# A nanobody on an adhesin-like domain: one change at a time

The surface we wanted to cover is a mixed one: strands and the loops beside them, with acidic side chains at one end, a lysine and a few greasy residues in the middle, and a small, glycine-rich stretch at the other side. It belongs to a Surface-adhesin protein E-like domain-containing protein from Nitrospira, and the sequence used here may be one domain of it. The binder is a nanobody, a single antibody domain that reaches its target mainly through three loops, CDR1 to CDR3.

Everything said here about structure or binding was computed by a structure prediction model; none of it was measured at the bench.

Target sequence: MQPLLMLMVLSYGMMAACTGGETPSGSPPSVAAEWTKIGETETYVYYADHGSIRKTDETVTMTDLFDYRTNQTEGGIPALSKITLREYDCQNRKSQPVKTTWFPDHMGSGAAGRTTGATGQLTTSASGTATAALMTIACGR

Starting nanobody sequence: QVQLVESGGGLVQAGGSLRLSCAASGFTVRSRVMYWYRQAPGKEREWVAAIFVKGGRAEYADSVKGRFTISRDNAKNTVYLQMNSLKPEDTAVYYCYVLLKKQYWGQGTQVTVSA

Predicted structure:
């Protein structure tokens, strides 16, 4: 049973039979990120995309990825990873997420799930947190 | 002194279009991440769109993606939000925002979408 897929085809288990399916594109933009591991906790591993670093006159933006060891239930939907584009105020050492997207599979894989955006509230990250380490990477110590 | 002044709000029927403008002074929009936010009555302020420095890359909240387009005109030092296929749920005060040495908000422009 599949509301939409599909009414399409497959049903069944066969999955295969279905009448030809086109795989939808849920992928990120055309340029794939290159993830560099920055650190880990008992709950997740976190990465930076150095190629995503962009400087403005006063701030830096950088994309990061959190890869969870077990499913997180965000908004009632399971997710194993999230990708955040974050803007950093390097002088005041504050930041906010611009956009966070949750994904059902590890490493930002699968069809993009729920997204959230900045509230306009800057936060300071405590020393020793993943975001503090990511700020060091984005701002360049 | 930094200032953001929004304009272009108004009353429009569902399915209609509006273009909001954010005229900036005291800094150059070309080299900053510029944002639109909105706040409906009784709700928390929510992010709508952002436009980035390189290549004019833009990001949108899921609720507006495909209907709204953020852009900027560097010669006029102005950021725009083109809003198409408006729905009653888009009714809100729309704010322009930038992060420089501190946060700056415009005073907002009201958009009302009638059924």
């Amino acid at each position: 049973m599949q509301p939409l897929l599909m009414l399409m085809v497959l049903s069944y288990g066969m999955m295969a039979a279905c009448t030809g399916g086109e795989t939808p594109s849920g992928s990120p933009p055309s340029v794939a990120a290159e993830w560099t591991k920055i650190g880990e906790t008992e709950t997740y591993v976190y990465y930076a995309d150095h190629g995503s670093i962009r400087k403005t006159d006063e701030t830096v933006t950088m994309t990061d990825l959190f890869d969870y060891r077990t499913n997180q239930t965000e908004g009632g939907i399971p997710a194993l990873s999230k990708i955040t584009l974050r803007e950093y105020d390097c002088q005041n050492r504050k930041s906010q997420p611009v956009k966070t997207t949750w994904f059902p599979d590890h490493m930002g894989s699968g069809a993009a799930g729920r997204t959230t955006g900045a509230t306009g509230q800057l936060t300071t990250s405590a020393s020793g947190t993943a975001t503090a380490a990511l700020m060091t990477i984005a701002c360049g110590r | 002194q930094v200032q953001l002044v929004e304009s272009g709000g108004g009353l429009v029927q569902a399915g209609g279009s509006l273009r909001l403008s954010c005229a900036a002074s005291g800094f150059t929009v070309r080299s900053r991440v510029m944002y639109w936010y909105r706040q409906a009555p009784g709700k928390e302020r929510e992010w709508v769109a952002a436009i980035f420095v390189k290549g004019g890359r833009a990001e949108y909240a899921d609720s507006v993606k495909g209907r709204f387009t953020i852009s900027r005109d560097n010669a006029k030092n102005t950021v725009y939000l083109q809003m198409n296929s408006l729905k009653p749920e888009d009714t809100a005060v729309y704010y322009c925002y930038v992060l420089l040495k501190k946060q700056y908000w415009g005073q907002g422009t009201q958009v009302t979408v009638s059924a």

Residues are numbered straight along each chain as shown, not by an antibody scheme.

In the starting model, the binder's CDR1 faced the acidic end, where Arg32 formed salt bridges with the target's Asp57 and Glu58. Tyr35 hydrogen-bonded to the target's Glu87. From CDR2, Phe52 packed among the target's Thr61, Leu85 and Val98, while Glu59 paired with its Lys99. CDR3 lay along the target's Thr59, Gln96 and Leu122. Each round made one change to the working design, meaning the best one so far, and a change was kept only if it was predicted to bind better.

## Round 1: Tyr35→Val

The first change was Tyr35→Val, in CDR1. After it, the binder was predicted to show a large loss in affinity relative to the working design. Tyr35 had hydrogen-bonded to the target's Glu87 and packed against Glu87 and Val98. With valine the model settled on no reliable placement, so there were no new contacts to read. Valine is smaller and has no polar group in its side chain, so losing the link to Glu87 probably mattered. The tyrosine stayed.

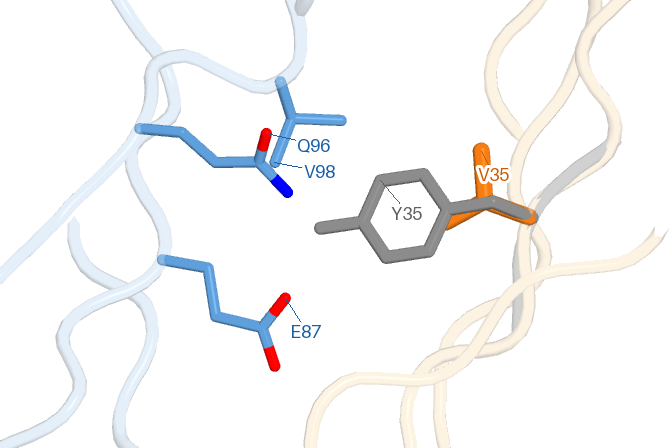
Tyr35→Val, with the variant laid onto the earlier design's pose: old side chain gray, new one orange, and the target's Glu87, Gln96 and Val98 blue. Dashes in these pictures mark polar contacts in a single prediction; the text follows the consensus of the predictions, so the two can differ.

## Round 2: Val53→Pro

Next came Val53→Pro, in CDR2. When it was introduced into the working design, predicted binding to the target was weakened. Val53 had packed on the target's Thr56, and proline still did. What disappeared was elsewhere: the binder's Leu100, in CDR3, no longer packed on the target's Glu58. The local contact therefore doesn't explain the result. Proline's stiffness may have disturbed the loop, but that is an inference. We kept valine.

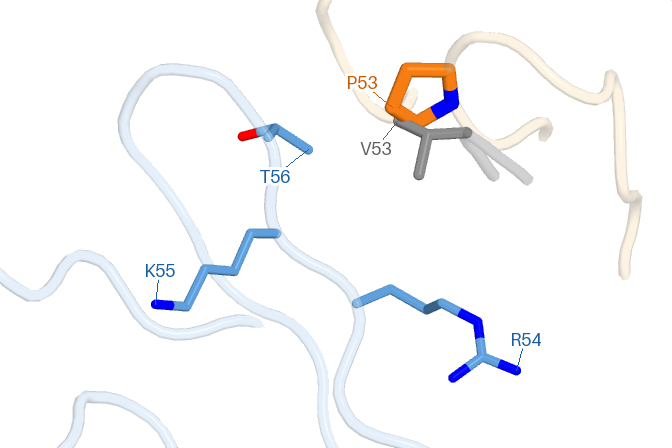
Val53→Pro, shown with the target's Arg54, Lys55 and Thr56.

## Round 3: Lys101→Arg

This round tried Lys101→Arg, in CDR3. Judged against the working design, the variant's modelled hold on the target was looser. The backbone of Lys101 had hydrogen-bonded to the target's Asn92. Arginine kept that bond and added another, to Gln91. Yet three packing contacts vanished elsewhere: Phe52 on Val98, Glu59 on Lys99, and Leu100 on Glu58. Arginine is bulkier than lysine, and fitting it in may have cost more than the extra bond returned. Lysine remained in place.

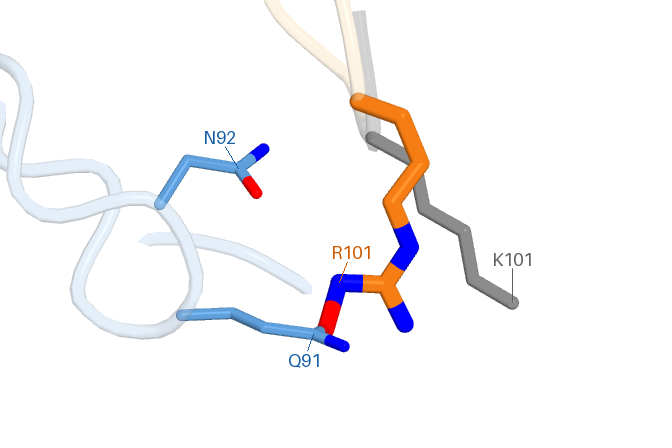
Lys101→Arg, shown with the target's Gln91 and Asn92.

## Round 4: Tyr35→Gln

We then went back to CDR1 with Tyr35→Gln. Judged against the working design, this change conferred no predicted difference in binding. Glutamine kept the hydrogen bond to the target's Glu87 but gave up tyrosine's packing on Glu87 and Val98. Nearby, Arg32 lost its packing on Asp57, and Val33 lost its packing on Glu87. Set beside the valine of round 1, this suggests that a polar side chain able to reach Glu87 matters here more than an aromatic ring. Parity was not enough to replace the tyrosine, so the working design stood.

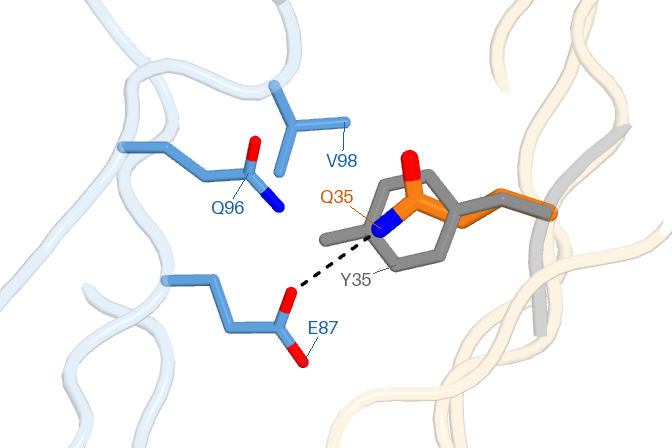
Tyr35→Gln, shown with the target's Glu87, Gln96 and Val98.

## Round 5: Lys101→Gly

Position 101 came up again, this time as Lys101→Gly. For this variant, predicted affinity for the target fell far below that of the working design. The model found no dependable placement, so the backbone hydrogen bond from residue 101 to the target's Asn92 could no longer be counted on. That is puzzling, since glycine has a backbone too, and the lysine side chain had shown no notable contact of its own. The contacts leave this loss unexplained. The lysine was retained.

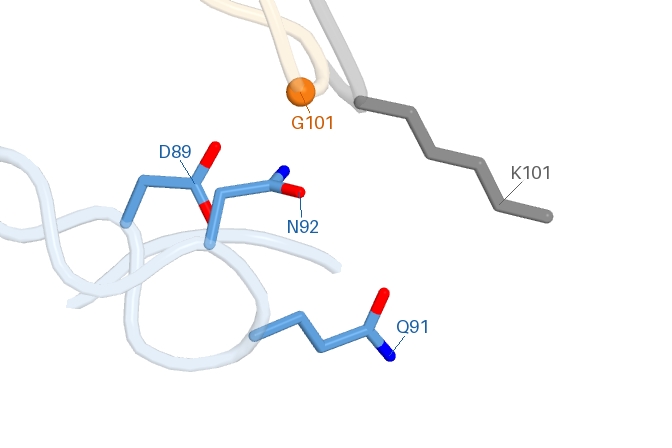
Lys101→Gly, shown with the target's Asp89, Gln91 and Asn92.

## Round 6: Ala50→Arg

Ala50→Arg moved us to the start of CDR2. After this change, the binder was expected to show a large loss in affinity relative to the working design. Ala50 had only brushed the target's Val98, and with arginine the model could not place the complex with any confidence. A long, positively charged side chain is a poor match for a tight, nonpolar neighbour such as Val98, which is the likeliest reading. Alanine was kept.

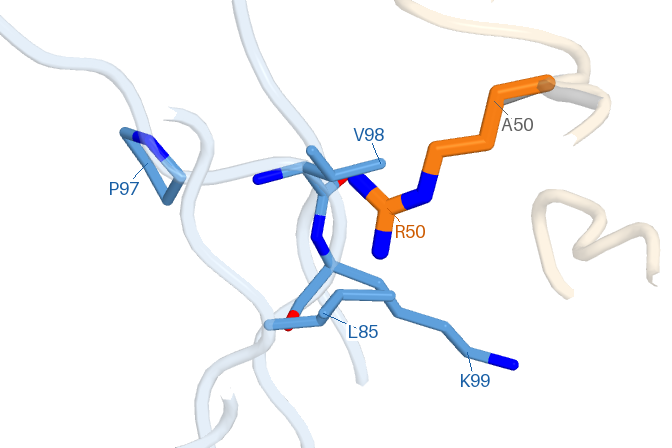
Ala50→Arg, with the variant laid onto the earlier design's pose, near the target's Leu85, Pro97, Val98 and Lys99.

## Round 7: Leu100→Ala

Here the change was Leu100→Ala, in CDR3. When it was introduced into the working design, predicted binding to the target improved. Leu100 had packed on the target's Glu58; alanine made only slight contact with Glu58 and Asp89. Two hydrogen bonds appeared elsewhere: Ser31 to Asp57, backbone to backbone, and the backbone of Lys101 to Glu58. A greasy leucine is an awkward partner for an acidic side chain, so trimming it may have helped. Ala100 was carried forward into the working design.

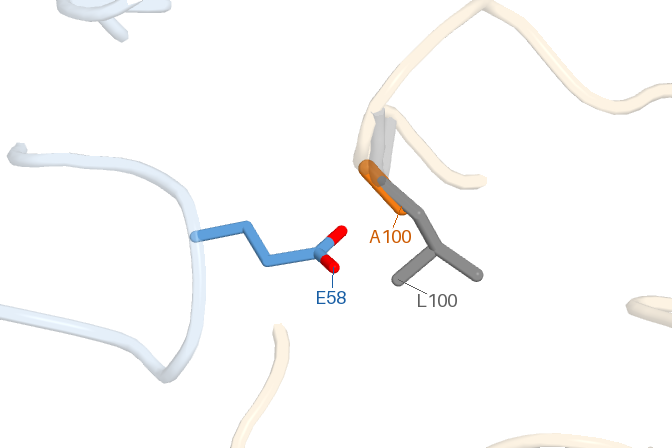
Leu100→Ala, shown with the target's Glu58.

## Round 8: Arg57→Glu

Arg57→Glu reversed a charge in CDR2. Judged against the working design, the variant's modelled hold on the target was much looser. Arg57 had barely met the target's Leu85, and Glu57 barely met its Arg54, so little changed on the spot. The damage showed in CDR1, where Ser31 lost its backbone bond to Asp57, and Arg32 lost both its packing on Asp57 and its salt bridge with it. A new negative charge on a binder facing several acids may have been unwelcome. Arg57 stayed.

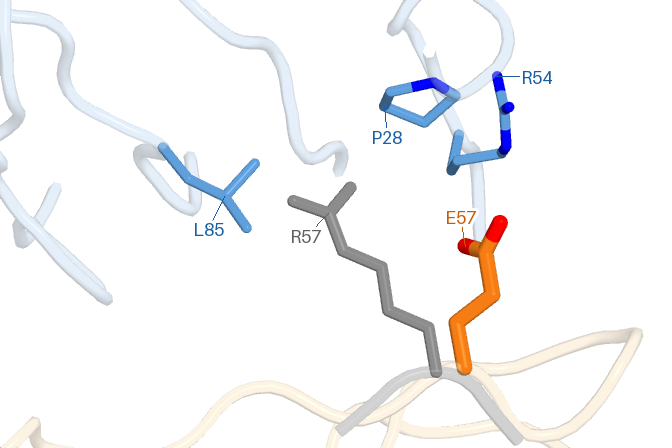
Arg57→Glu, shown with the target's Pro28, Arg54 and Leu85.

## Round 9: Ala100→Val

Now the newly placed alanine was itself altered: Ala100→Val. Judged against the working design, this change conferred greatly diminished predicted binding. Alanine's light touch on the target's Glu58 and Asp89 gave way to a complex the model couldn't place reliably. Valine, like leucine, sets a greasier side chain near those acids. But leucine is larger still and had been placed without trouble, so bulk alone can't account for a drop this large. Ala100 remained.

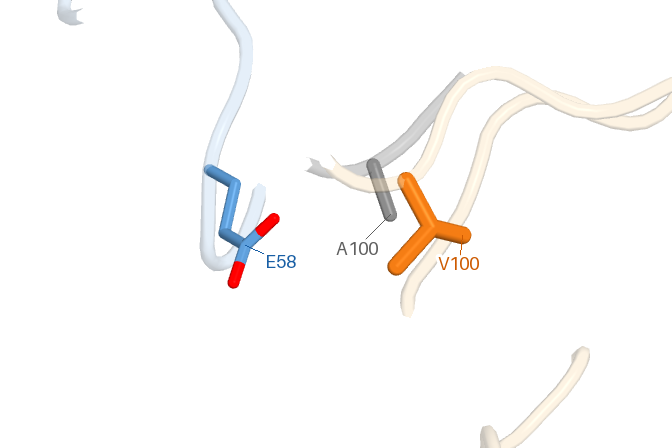
Ala100→Val, shown with the target's Glu58.

## Round 10: Leu99→Tyr

One position earlier in CDR3, the change was Leu99→Tyr. For this variant, predicted affinity for the target rose above that of the working design. Leu99 had packed on the target's Thr59, Glu87, Gln96 and Leu122. Tyrosine kept Thr59 and Leu122, and both packed on and hydrogen-bonded to Asp89. Around it, Tyr37 packed on Ala118, and Tyr37 and Tyr97 each hydrogen-bonded to the backbone of Gly120. There were costs: Tyr97 lost its packing on Gln96, and Gln103 lost its bond to the Gly120 backbone and its packing on Leu122. Tyrosine offers both a greasy ring and a polar group, which plausibly suits a spot between Leu122 and Asp89. Tyr99 joined the working design.

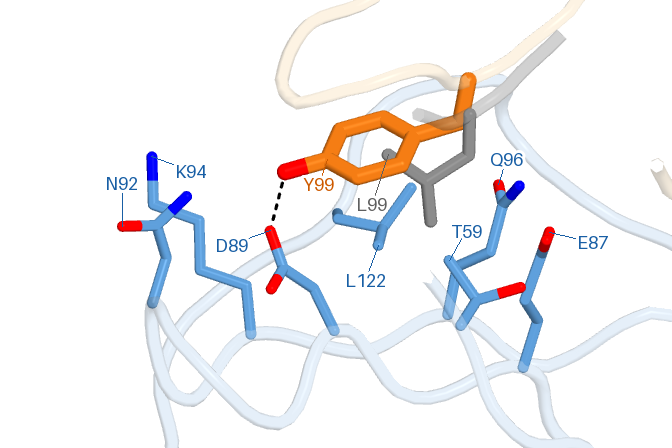
Leu99→Tyr, shown with the target's Thr59, Glu87, Asp89, Asn92, Lys94, Gln96 and Leu122.

## Round 11: Ala50→Gly

Back in CDR2, the change was Ala50→Gly. After it, the binder was predicted to show a large loss in affinity relative to the working design. Alanine's faint contact with the target's Val98 went, and glycine made no lasting contact in its place. Tyr35 also lost a hydrogen bond to the target's Gln96. So small a contact hardly accounts for so large a drop; glycine's added flexibility may have loosened the loop. Ala50 was kept.

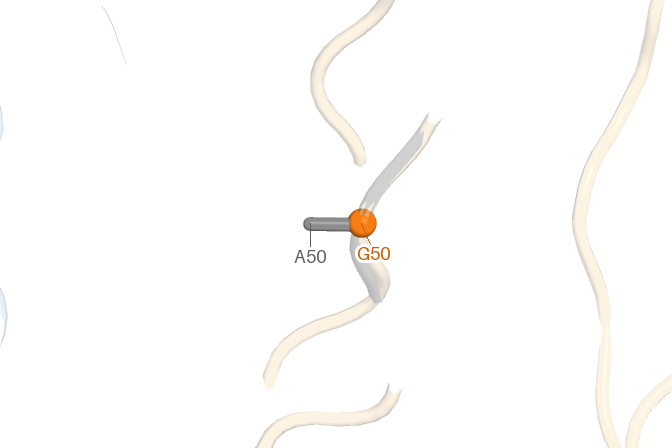
Ala50→Gly, with the old binder laid onto the new pose; no target residue is close enough to be drawn.

## Round 12: Tyr99→Pro

Tyr99→Pro then tested the recently added tyrosine. When it was introduced into the working design, predicted binding to the target was severely weakened. Tyr99 had packed on the target's Thr59, Asp89 and Leu122 and hydrogen-bonded to Asp89. With proline, no trustworthy placement emerged. Proline has neither an aromatic ring nor a polar side-chain group, so it could not replace those contacts. The tyrosine stayed.

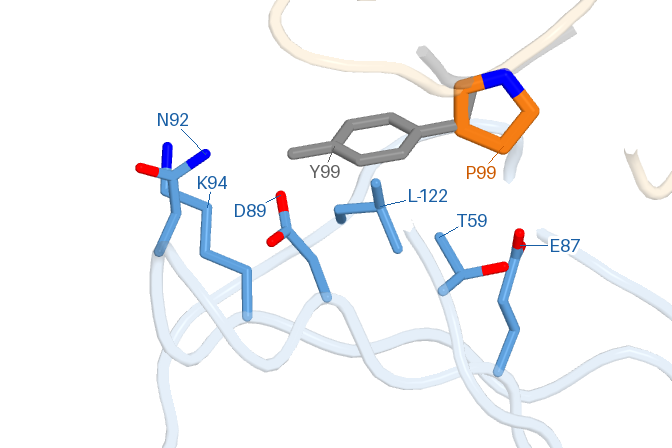
Tyr99→Pro, shown with the target's Thr59, Glu87, Asp89, Asn92, Lys94 and Leu122.

## Round 13: Lys101→Gly

We had met Lys101→Gly before, but now it was made beside Ala100 and Tyr99. Judged against the working design, the variant's modelled hold on the target was neither firmer nor looser. By this point, the backbone of Lys101 hydrogen-bonded to the target's Glu58, and its side chain packed there too. Glycine lost the packing but kept the bond, which needs no side chain. Why the same change did such harm in round 5 is unclear: two neighbours had changed since, and nothing separates their effects. Lysine was kept.

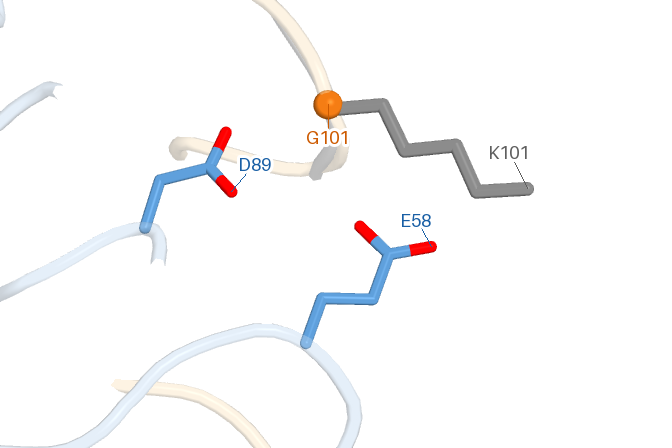
Lys101→Gly in the later design, shown with the target's Glu58 and Asp89.

## Round 14: Gln103→Glu

Near the end of CDR3, the change was Gln103→Glu. Judged against the working design, it conferred improved predicted binding to the target. Gln103 had only grazed the target's Gly120 and Gln121. Glutamate packed on Gln121 and hydrogen-bonded to the backbone of Leu122. The two side chains are nearly the same size, so the new negative charge is the likelier source of the difference. Glu103 went into the working design.

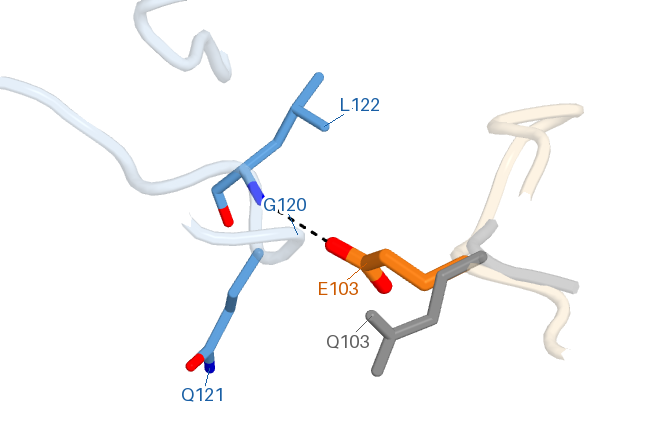
Gln103→Glu, shown with the target's Gly120, Gln121 and Leu122.

## Round 15: Tyr97→Leu

At the start of CDR3, the change was Tyr97→Leu. For this variant, predicted affinity for the target fell far below that of the working design. Tyr97 had hydrogen-bonded to the target's Gln96 and to the backbone of Gly120, while packing on Gly120. Leucine kept only the packing. Tyr35 shifted as well, gaining contact with Glu87 and losing it with Ala118. Leucine's side chain cannot hydrogen-bond, which probably explains much of the loss. Tyr97 stayed.

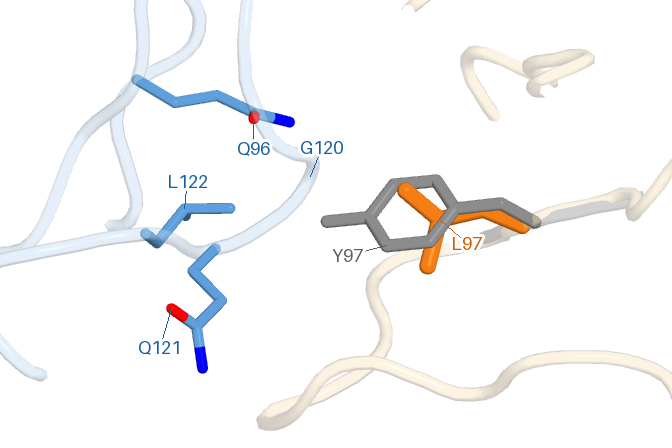
Tyr97→Leu, shown with the target's Gln96, Gly120, Gln121 and Leu122.

## Where the working design ended up

The best design overall was the one from round 14, carrying Leu100→Ala, Leu99→Tyr and Gln103→Glu. Its predicted binding was far better than that of the starting nanobody.

Final nanobody sequence: QVQLVESGGGLVQAGGSLRLSCAASGFTVRSRVMYWYRQAPGKEREWVAAIFVKGGRAEYADSVKGRFTISRDNAKNTVYLQMNSLKPEDTAVYYCYVYAKKEYWGQGTQVTVSA

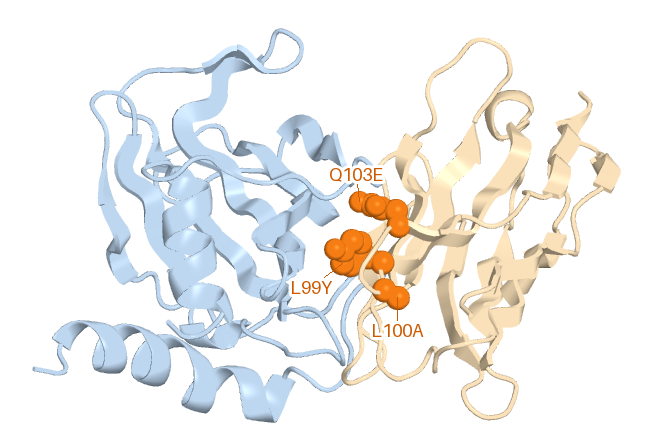
The whole final complex, target pale blue and binder pale orange, with the side chains that differ from the start as orange spheres.

## What this target wants from a binder

The predictions favor a binder that answers each part of this surface in kind. Toward the acidic end, at the target's Asp57 and Glu58, they show a positive residue, Arg32, in salt bridges. It was never changed itself, so its importance is inferred. Reversing the charge at Arg57 was predicted to be costly, so added negative charge in that part of CDR2 is best avoided.

In the middle, position 35 favors a side chain that can hydrogen-bond to Glu87: tyrosine and glutamine came out level, and valine far behind. Position 50 favors alanine, as both arginine and glycine were predicted to do great harm. Phe52, among Thr61, Leu85 and Val98, and Glu59, paired with Lys99, look well matched but were not tested.

CDR3 is where the gains came. Position 99 favors tyrosine, which can both pack and hydrogen-bond, over leucine, and proline is to be avoided. Position 97 also favors tyrosine over leucine. Position 100, beside Glu58, favors alanine over leucine or valine. Position 103 favors glutamate, which reaches the backbone of Leu122. At position 101, arginine brought no benefit in the starting design, and glycine's effect depended on its surroundings, so lysine is the cautious choice. Proline at position 53 was also disfavored, for reasons the contacts don't settle.

The broader lesson is to give polar spots a side chain that can hydrogen-bond, to keep greasy bulk away from the acids, and to check a change again once its neighbours have changed.